Side-chain edits in a minibinder against a Thiomicrorhabdus cAMP-binding protein

The site posed a problem of mixed chemistry: a long, mostly helical surface on which hydrophobic side chains needed covering while neighboring acidic, basic and polar groups needed partners or water. The target was a Thiomicrorhabdus cAMP-binding protein, possibly a single domain, of the family that includes catabolite gene activator and protein kinase regulatory subunits. All structures and binding outcomes here came from computation, not experiment.

Target sequence: MPATKKIINSVLGQDLSEEECKVLAKVVKTKKLAKGDILFDAGSQDETLYILVSGKLEVLKMLTADKSLSIDILKEGSMTGELSFLDGNPHSMRLVAKKDSEVLMLQRAAFEELIETDSYLTFNVMRSILRYSHKLQRKMNAKYLEMHRMIQNQYTAQY

Starting binder: MSEERRREFRRRFRRELRKIRAQRREVNNLMSSGSDPDDVQEASDELEELEDEFLRLFSDYARSR

Here is the predicted structure of the unmutated complex.
């Protein structure tokens, strides 16, 4: 069961039992990316949660159509696209494969069908997504504070 | 579980997600405007509380199955 093992080894699998991973594996789809392929672009809406199984994905903040800022490089086991999956928001970043990569895809519609049949699995999946979101938000807040301190120290040093 | 109860859960589910979306936008707006870090932190705490309430709603639904 290659999809089951792929889920077990991801951040999502950390909150799921092996049996729950087996159930989830039945409703995920796979996608292979060549180096340079765009997984999703800023502004697109696909309501899909992605798990990076192998390879590397670069997270890009698009400044213009031709200029971007690299924000992060996701490693195997990472999830992405959780906000679009959670509430239907457009993706805010472009994700590009840095090398040949494979992802799992959980579409919101497939997840919603599981709510009726596997409610504890779907609760555990949602909890995992929100815990990851909380961790990301705390990192962003810490970075924001650090940047604010830098600006404040720069002004103070001038006087 | 009745179809009416499933429809009510989905309505509440969507409503609570809209609250989360709005609060996440507020946090981002405060950051974009260069607001005091304490204001950003307070808005982030409110976001986390909304997300915790959403999980409580979902947990109640899961338990009733």
């Amino acid at each position: 069961m290659p999809a089951t093992k792929k889920i077990i080894n991801s951040v999502l699998g950390q909150d799921l039992s092996e049996e729950e991973c087996k159930v989830l594996a039945k409703v995920v789809k796979t996608k292979k990316l060549a180096k340079g392929d765009i997984l999703f672009d800023a502004g697109s809406q696909d309501e899909t949660l992605y798990i990076l199984v192998s390879g590397k994905l670069e997270v890009l903040k698009m400044l213009t159509a031709d200029k971007s800022l690299s924000i992060d490089i996701l490693k195997e086991g990472s999830m992405t696209g959780e906000l679009s999956f959670l509430d239907g928001n457009p993706h805010s970043m472009r994700l590009v494969a840095k090398k040949d990569s494979e992802v799992l895809m959980l579409q919101r519609a497939a997840f919603e069908e599981l709510i009726e049949t596997d409610s504890y699995l779907t609760f555990n999946v949602m909890r995992s997504i929100l815990r990851y979101s909380h961790k990301l938000q705390r990192k962003m807040n810490a970075k924001y504070l650090e940047m604010h301190r830098m600006i404040q120290n720069q002004y103070t040093a001038q006087y | 579980m009745s179809e009416e109860r499933r429809r009510e859960f989905r309505r509440r589910f969507r409503r609570e997600l809209r609250k989360i979306r709005a609060q996440r936008r507020e946090v981002n707006n405060l950051m974009s405007s260069g607001s005091d870090p304490d204001d950003v932190q307070e808005a982030s705490d409110e976001l986390e509380e909304l997300e915790d309430e959403f999980l409580r709603l979902f947990s109640d639904y899961a338990r009733s199955r």

The 65-residue binder laid two helices along the site. Residues numbered above 65 belong to the target, and the rest to the binder unless stated otherwise. Each mutant was built on and compared with the baseline, the leading design at that point, and its edits were discarded unless noted.

1. Glu51Arg with Asp52Asn was predicted to weaken binding. In helix 2, Glu51 had rested against target Leu130 and hydrogen-bonded to His134. Arginine left Leu130 and bonded to Ser133 instead, while Asn52 lost the aspartate's faint contact with His134. Neither edit's share of the decline could be separated.

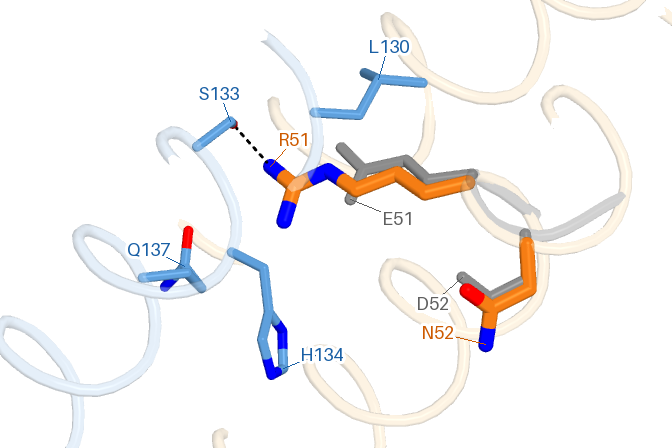
Glu51Arg and Asp52Asn near target Leu130, Ser133, His134 and Gln137, with old side chains gray, new ones orange and target residues blue. Here and below, any dashes link polar atoms that lie close in one sampled model; some don't hold up in repeat predictions, and the text doesn't count them.

2. Leu17Phe and Val27Arg, both in helix 1, lowered predicted affinity. Phe17 kept the contact with target Leu86 but also met Asp87, perhaps an awkward neighbor for a nonpolar ring. Arg27, like the valine, only grazed the target, and Met31 lost Asn141.

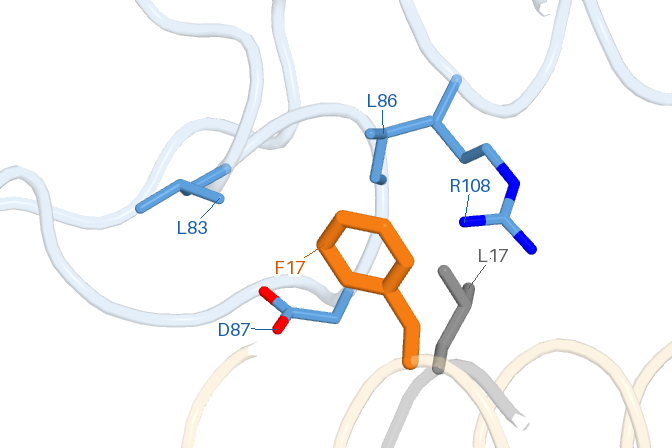
Leu17Phe beside target Leu83, Leu86, Asp87 and Arg108.

3. Leu55Phe plus Ala62Pro was predicted to impair binding. The binder shifted, with Phe55 retaining target Arg127 and Leu130 but losing Met126, and residue 62 moving from Ser119 to Tyr120. The bulkier ring, or proline's disruption of helical hydrogen bonding, may have unsettled helix 2.

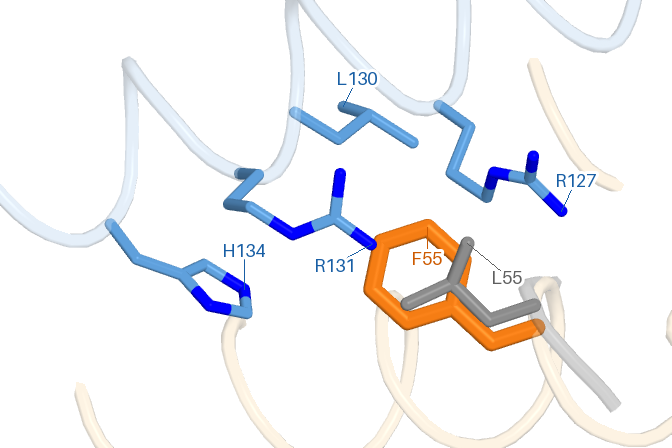
Leu55Phe near target Arg127, Leu130, Arg131 and His134, with the old binder overlaid on the new pose.

4. With Met1His, Pro37Ile and Glu51Asn, predicted affinity was much lower. Residue 1 had no lasting contact in either form. Ile37 kept target Tyr144 and Leu145 but lost His148, and the short Asn51 scarcely reached Leu130 or His134. Contact thus thinned at both the start and the middle of helix 2.

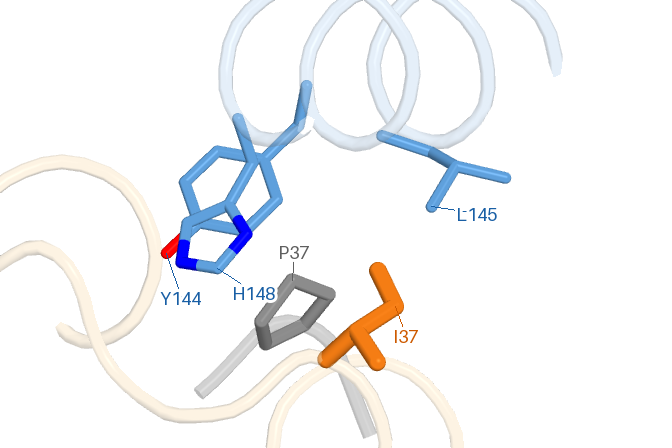
Pro37Ile beside target Tyr144, Leu145 and His148.

5. Leu47Thr, Glu51Trp and Tyr61Val were together predicted to weaken binding sharply. The smaller Thr47 and Val61 gave up target Gln137 and Ile115, respectively. Trp51 lay against Arg127, Leu130 and Arg131 without the His134 hydrogen bond, and its added surface apparently could not offset the losses.

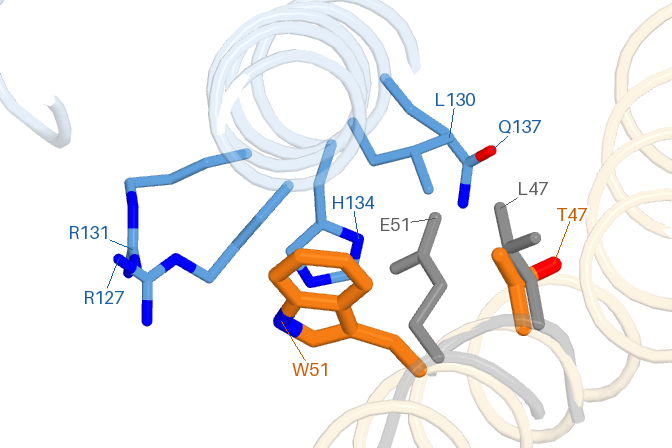
Glu51Trp and Leu47Thr near target Arg127, Leu130, Arg131, His134 and Gln137, with the old binder overlaid on the new pose.

6. Gly34Met, Ser59Thr and Arg65Lys left predicted affinity essentially unchanged. Met34, in the connecting loop, reached target Met147, and Glu51 gained a hydrogen bond to Ser133. However, Thr59 drew away from Phe123, and Lys65 lost the arginine's bond to the Glu116 backbone. Gains and losses may have canceled.

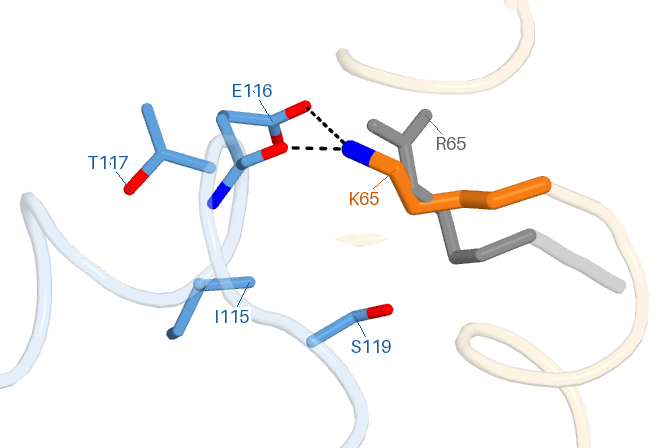
Arg65Lys near target Ile115, Glu116, Thr117 and Ser119.

7. Leu17His, Glu48Asp and Leu55Ala were predicted to impair binding severely. The mutant could not be placed reliably, so its contacts were unknown. Leu17 had covered target Leu86, Leu55 had covered Met126, Arg127 and Leu130, and Glu48 had formed a salt bridge with Arg138. Removing hydrophobic bulk from both helices was a plausible cause.

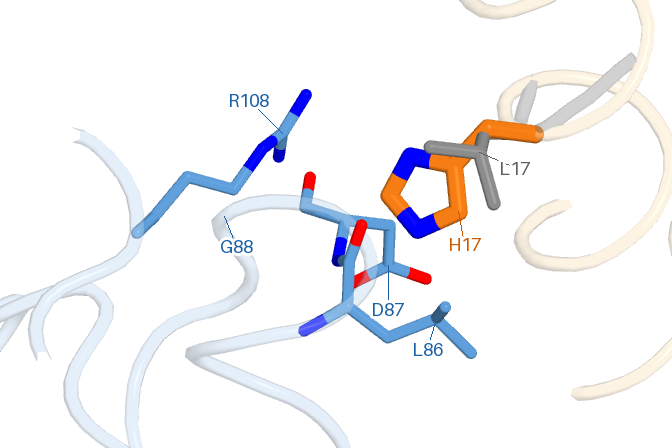
Leu17His near target Leu86, Asp87, Gly88 and Arg108, with the mutant overlaid on the baseline pose.

8. Predicted affinity fell with Glu51Tyr and Arg65Thr. Tyr51 still touched target Leu130 and His134 but made no hydrogen bond to the histidine. Thr65 bonded to Ser119 in place of the Glu116 backbone, and removed a positive charge near that acidic residue. Either change could have been responsible.

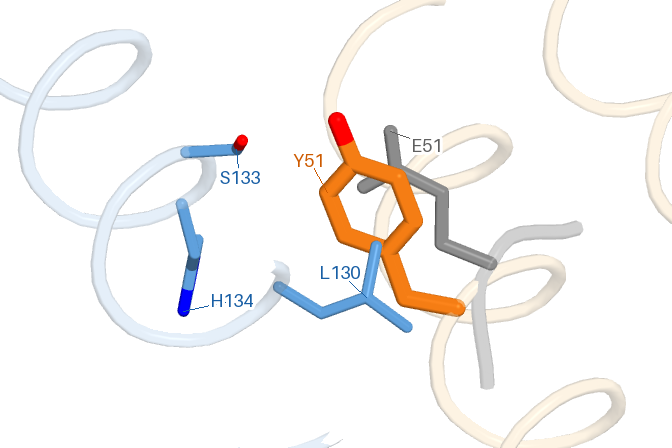
Glu51Tyr beside target Leu130, Ser133 and His134.

9. Arg21Thr with Glu48Gln was predicted to strengthen binding greatly. In helix 1, Arg21 had touched target Asp87 and hydrogen-bonded to Asn89; the compact threonine bonded to Asp87 and also contacted Leu86, a fit suited to its hydroxyl and methyl groups. Gln48 gave up the Arg138 salt bridge and hydrogen-bonded to His134, which Glu51 released. Arg10 also gained a bond to the Glu112 backbone. The edits were not tested apart, and both entered the baseline.

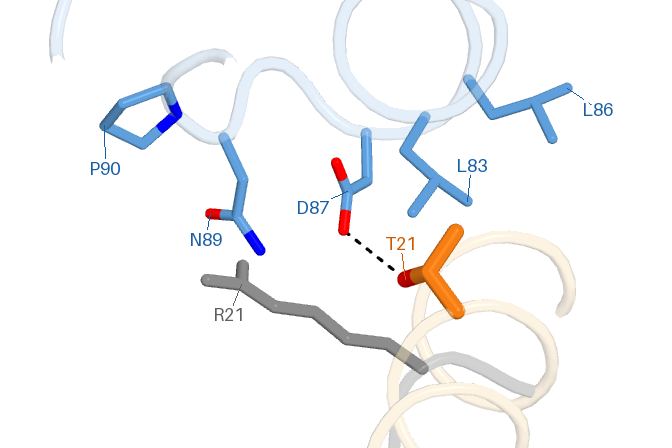
Arg21Thr near target Leu83, Leu86, Asp87, Asn89 and Pro90.

10. Ile20Tyr and Val40Trp gave a far lower predicted affinity. Tyr20 newly reached target Leu130, while Trp40 exchanged the valine's Tyr144 contact for Asn141 and Leu145. Arg6 lost contact with Glu116, and Arg10 its bond to Glu112, suggesting that the added bulk disturbed distant parts of the interface.

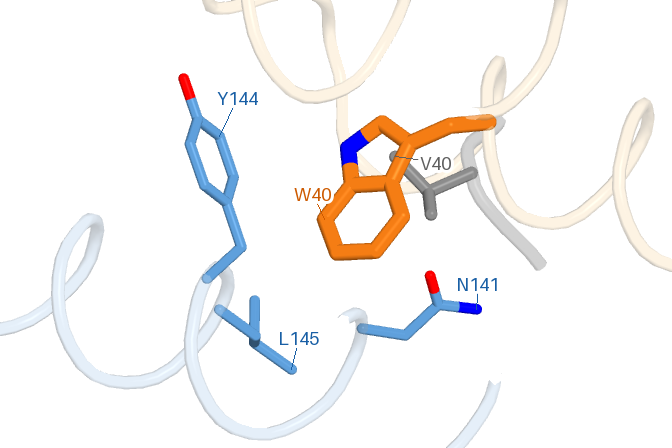
Val40Trp beside target Asn141, Tyr144 and Leu145.

11. Asn28Leu plus Arg65Ser was predicted to weaken binding. Residue 28 remained marginal, only brushing target Met140. Ser65 bonded to Ser119 but surrendered both the salt bridge and the backbone bond to Glu116, while Arg6 and Arg10 also lost contacts nearby. As with threonine, a short neutral residue seemed a poor substitute here.

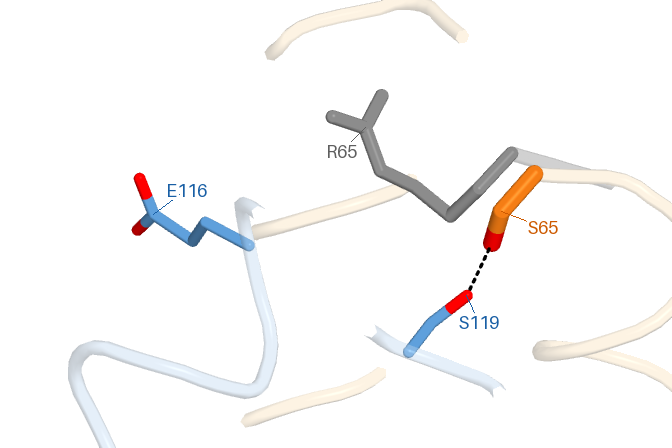
Arg65Ser beside target Glu116 and Ser119.

12. For Arg14Gln, Phe54Lys and Arg63Gln, predicted affinity dropped steeply. Gln14 lost a salt bridge to target Glu112, though it also removed a like charge near Arg108, and Gln63 lost only a faint Tyr120 contact. Lys54 abandoned Met126 and Leu130, a hydrophobic patch probably ill suited to a charged side chain.

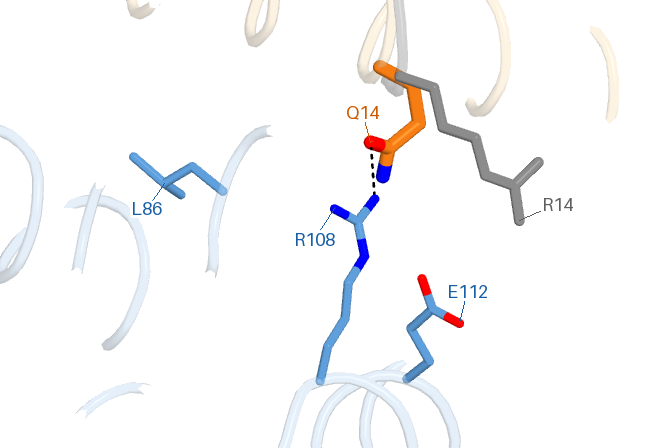
Arg14Gln near target Leu86, Arg108 and Glu112.

13. Arg6Glu with Phe58Ala was predicted to impair binding greatly. Glu6 replaced a salt-bridge partner of target Glu116 with a like charge. Phe58 had nestled among Phe111, Thr122, Phe123 and Met126, of which alanine reached only Phe123. Binder Phe9 and Phe13 gained contact with Phe123, apparently without compensating.

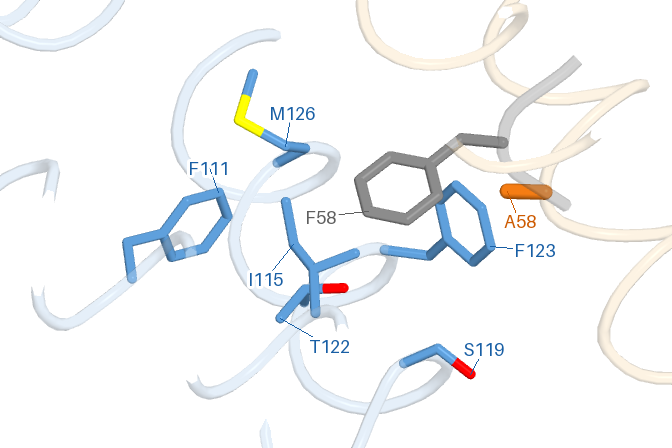
Phe58Ala among target Phe111, Ile115, Ser119, Thr122, Phe123 and Met126.

14. Arg14Asp, Glu51Arg and Phe54Leu made no clear difference to predicted binding. Asp14 lost the Glu112 salt bridge, Arg51 added target Ser133 to the Leu130 contact, and Leu54 kept Leu130 but not Met126. Arg24 formed a salt bridge with Asp87. This tolerance suggested that Lys54, more than the loss of Arg14, had harmed mutant 12.

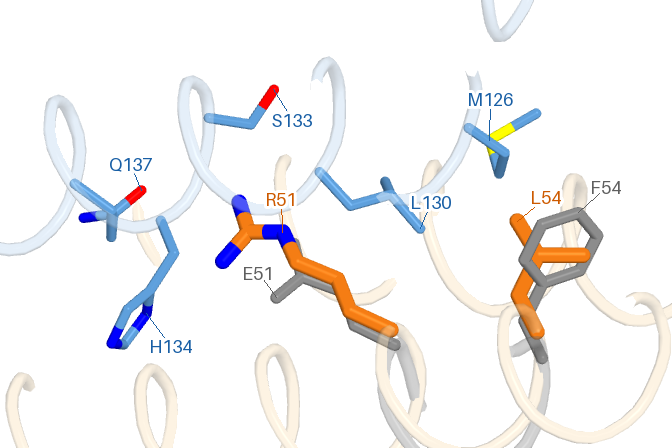
Glu51Arg and Phe54Leu near target Met126, Leu130, Ser133, His134 and Gln137.

15. Pro37Ser, Val40Ala and Ala62Ser were predicted to weaken binding substantially. Ser37 and Ala40 still touched target Tyr144, but the proline's contacts with Leu145 and His148 vanished. Ser62 lost its hold on Ser119 and only skimmed Tyr120. Both ends of helix 2 therefore appeared to loosen.

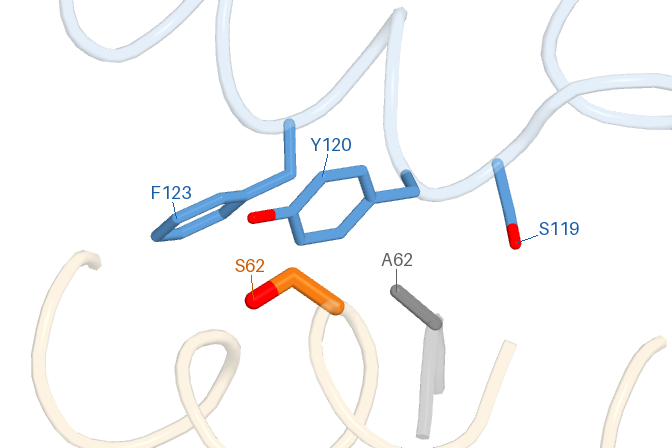
Ala62Ser near target Ser119, Tyr120 and Phe123.

16. Predicted affinity was higher with Arg24His, Glu51Arg and Ser59Arg. His24 kept target Leu83 but left Ser133, to which Arg51 now hydrogen-bonded while lying along Leu130 and His134. Arg59 contacted Phe123 despite the like charge of Arg127, and Arg63 gained Tyr120. Arg51 had not brought a gain in mutants 1 or 14, so any benefit may have depended on its neighbors, with His24 vacating Ser133 and Gln48 serving His134. All three edits joined the baseline.

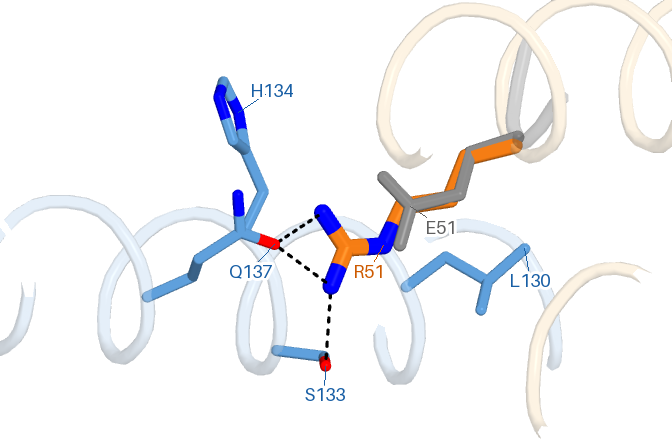
Glu51Arg beside target Leu130, Ser133, His134 and Gln137.

17. Ser35Trp with Ala62Ser was predicted to impair binding. Trp35, in the loop, kept the backbone hydrogen bond to target Tyr144 but added no contact. Ser62 retained Ser119 and Tyr120 and gained a backbone bond to the former, while Arg63 lost Tyr120. These modest changes did not clearly explain the decline.

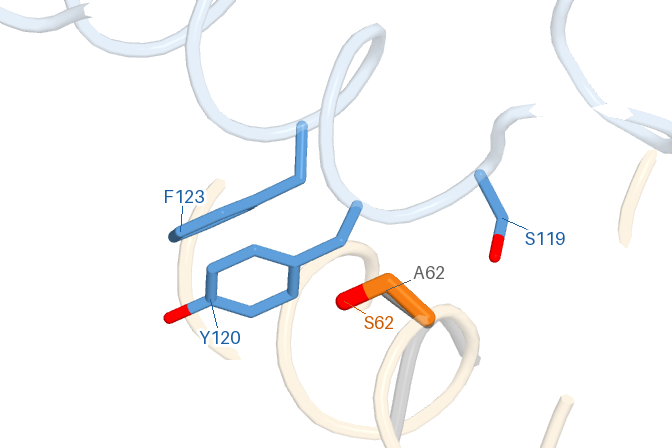
Ala62Ser beside target Ser119, Tyr120 and Phe123.

Mutant 16 was the best design overall, carrying Arg21Thr, Arg24His, Glu48Gln, Glu51Arg and Ser59Arg. Its interface was modeled with confidence, and its predicted affinity was far higher than that of the starting binder.

Final binder: MSEERRREFRRRFRRELRKITAQHREVNNLMSSGSDPDDVQEASDELQELRDEFLRLFRDYARSR

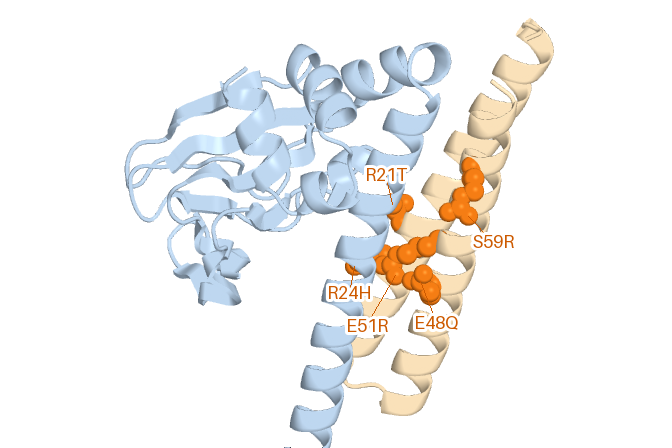
The final complex, with the target pale blue, the binder pale orange and side chains that differ from the start shown as orange spheres.

Because edits came in groups, the preferences of single positions remained inferences. The predictions favored a hydrophobic center: Phe58 among target Phe111, Phe123 and Met126, Leu55 and a nonpolar residue 54 over Met126 and Leu130, and Leu17 against Leu86. At one end, they favored compact Pro37 and Val40 against Tyr144; at the other, Ala62 against Ser119 and Tyr120, with basic residues at 6, 10 and 65 around Glu116.

Along the polar edges, the predictions favored Thr21 at target Asp87 together with Gln48 at His134, and Arg51 at Ser133 when accompanied by His24 and Arg59. They disfavored combinations that shrank or charged the hydrophobic center, placed an acid near Glu116, shortened residue 65 to serine or threonine, or introduced aromatic bulk at 17, 20, 35, 40, 51 or 55, even where that bulk added contacts.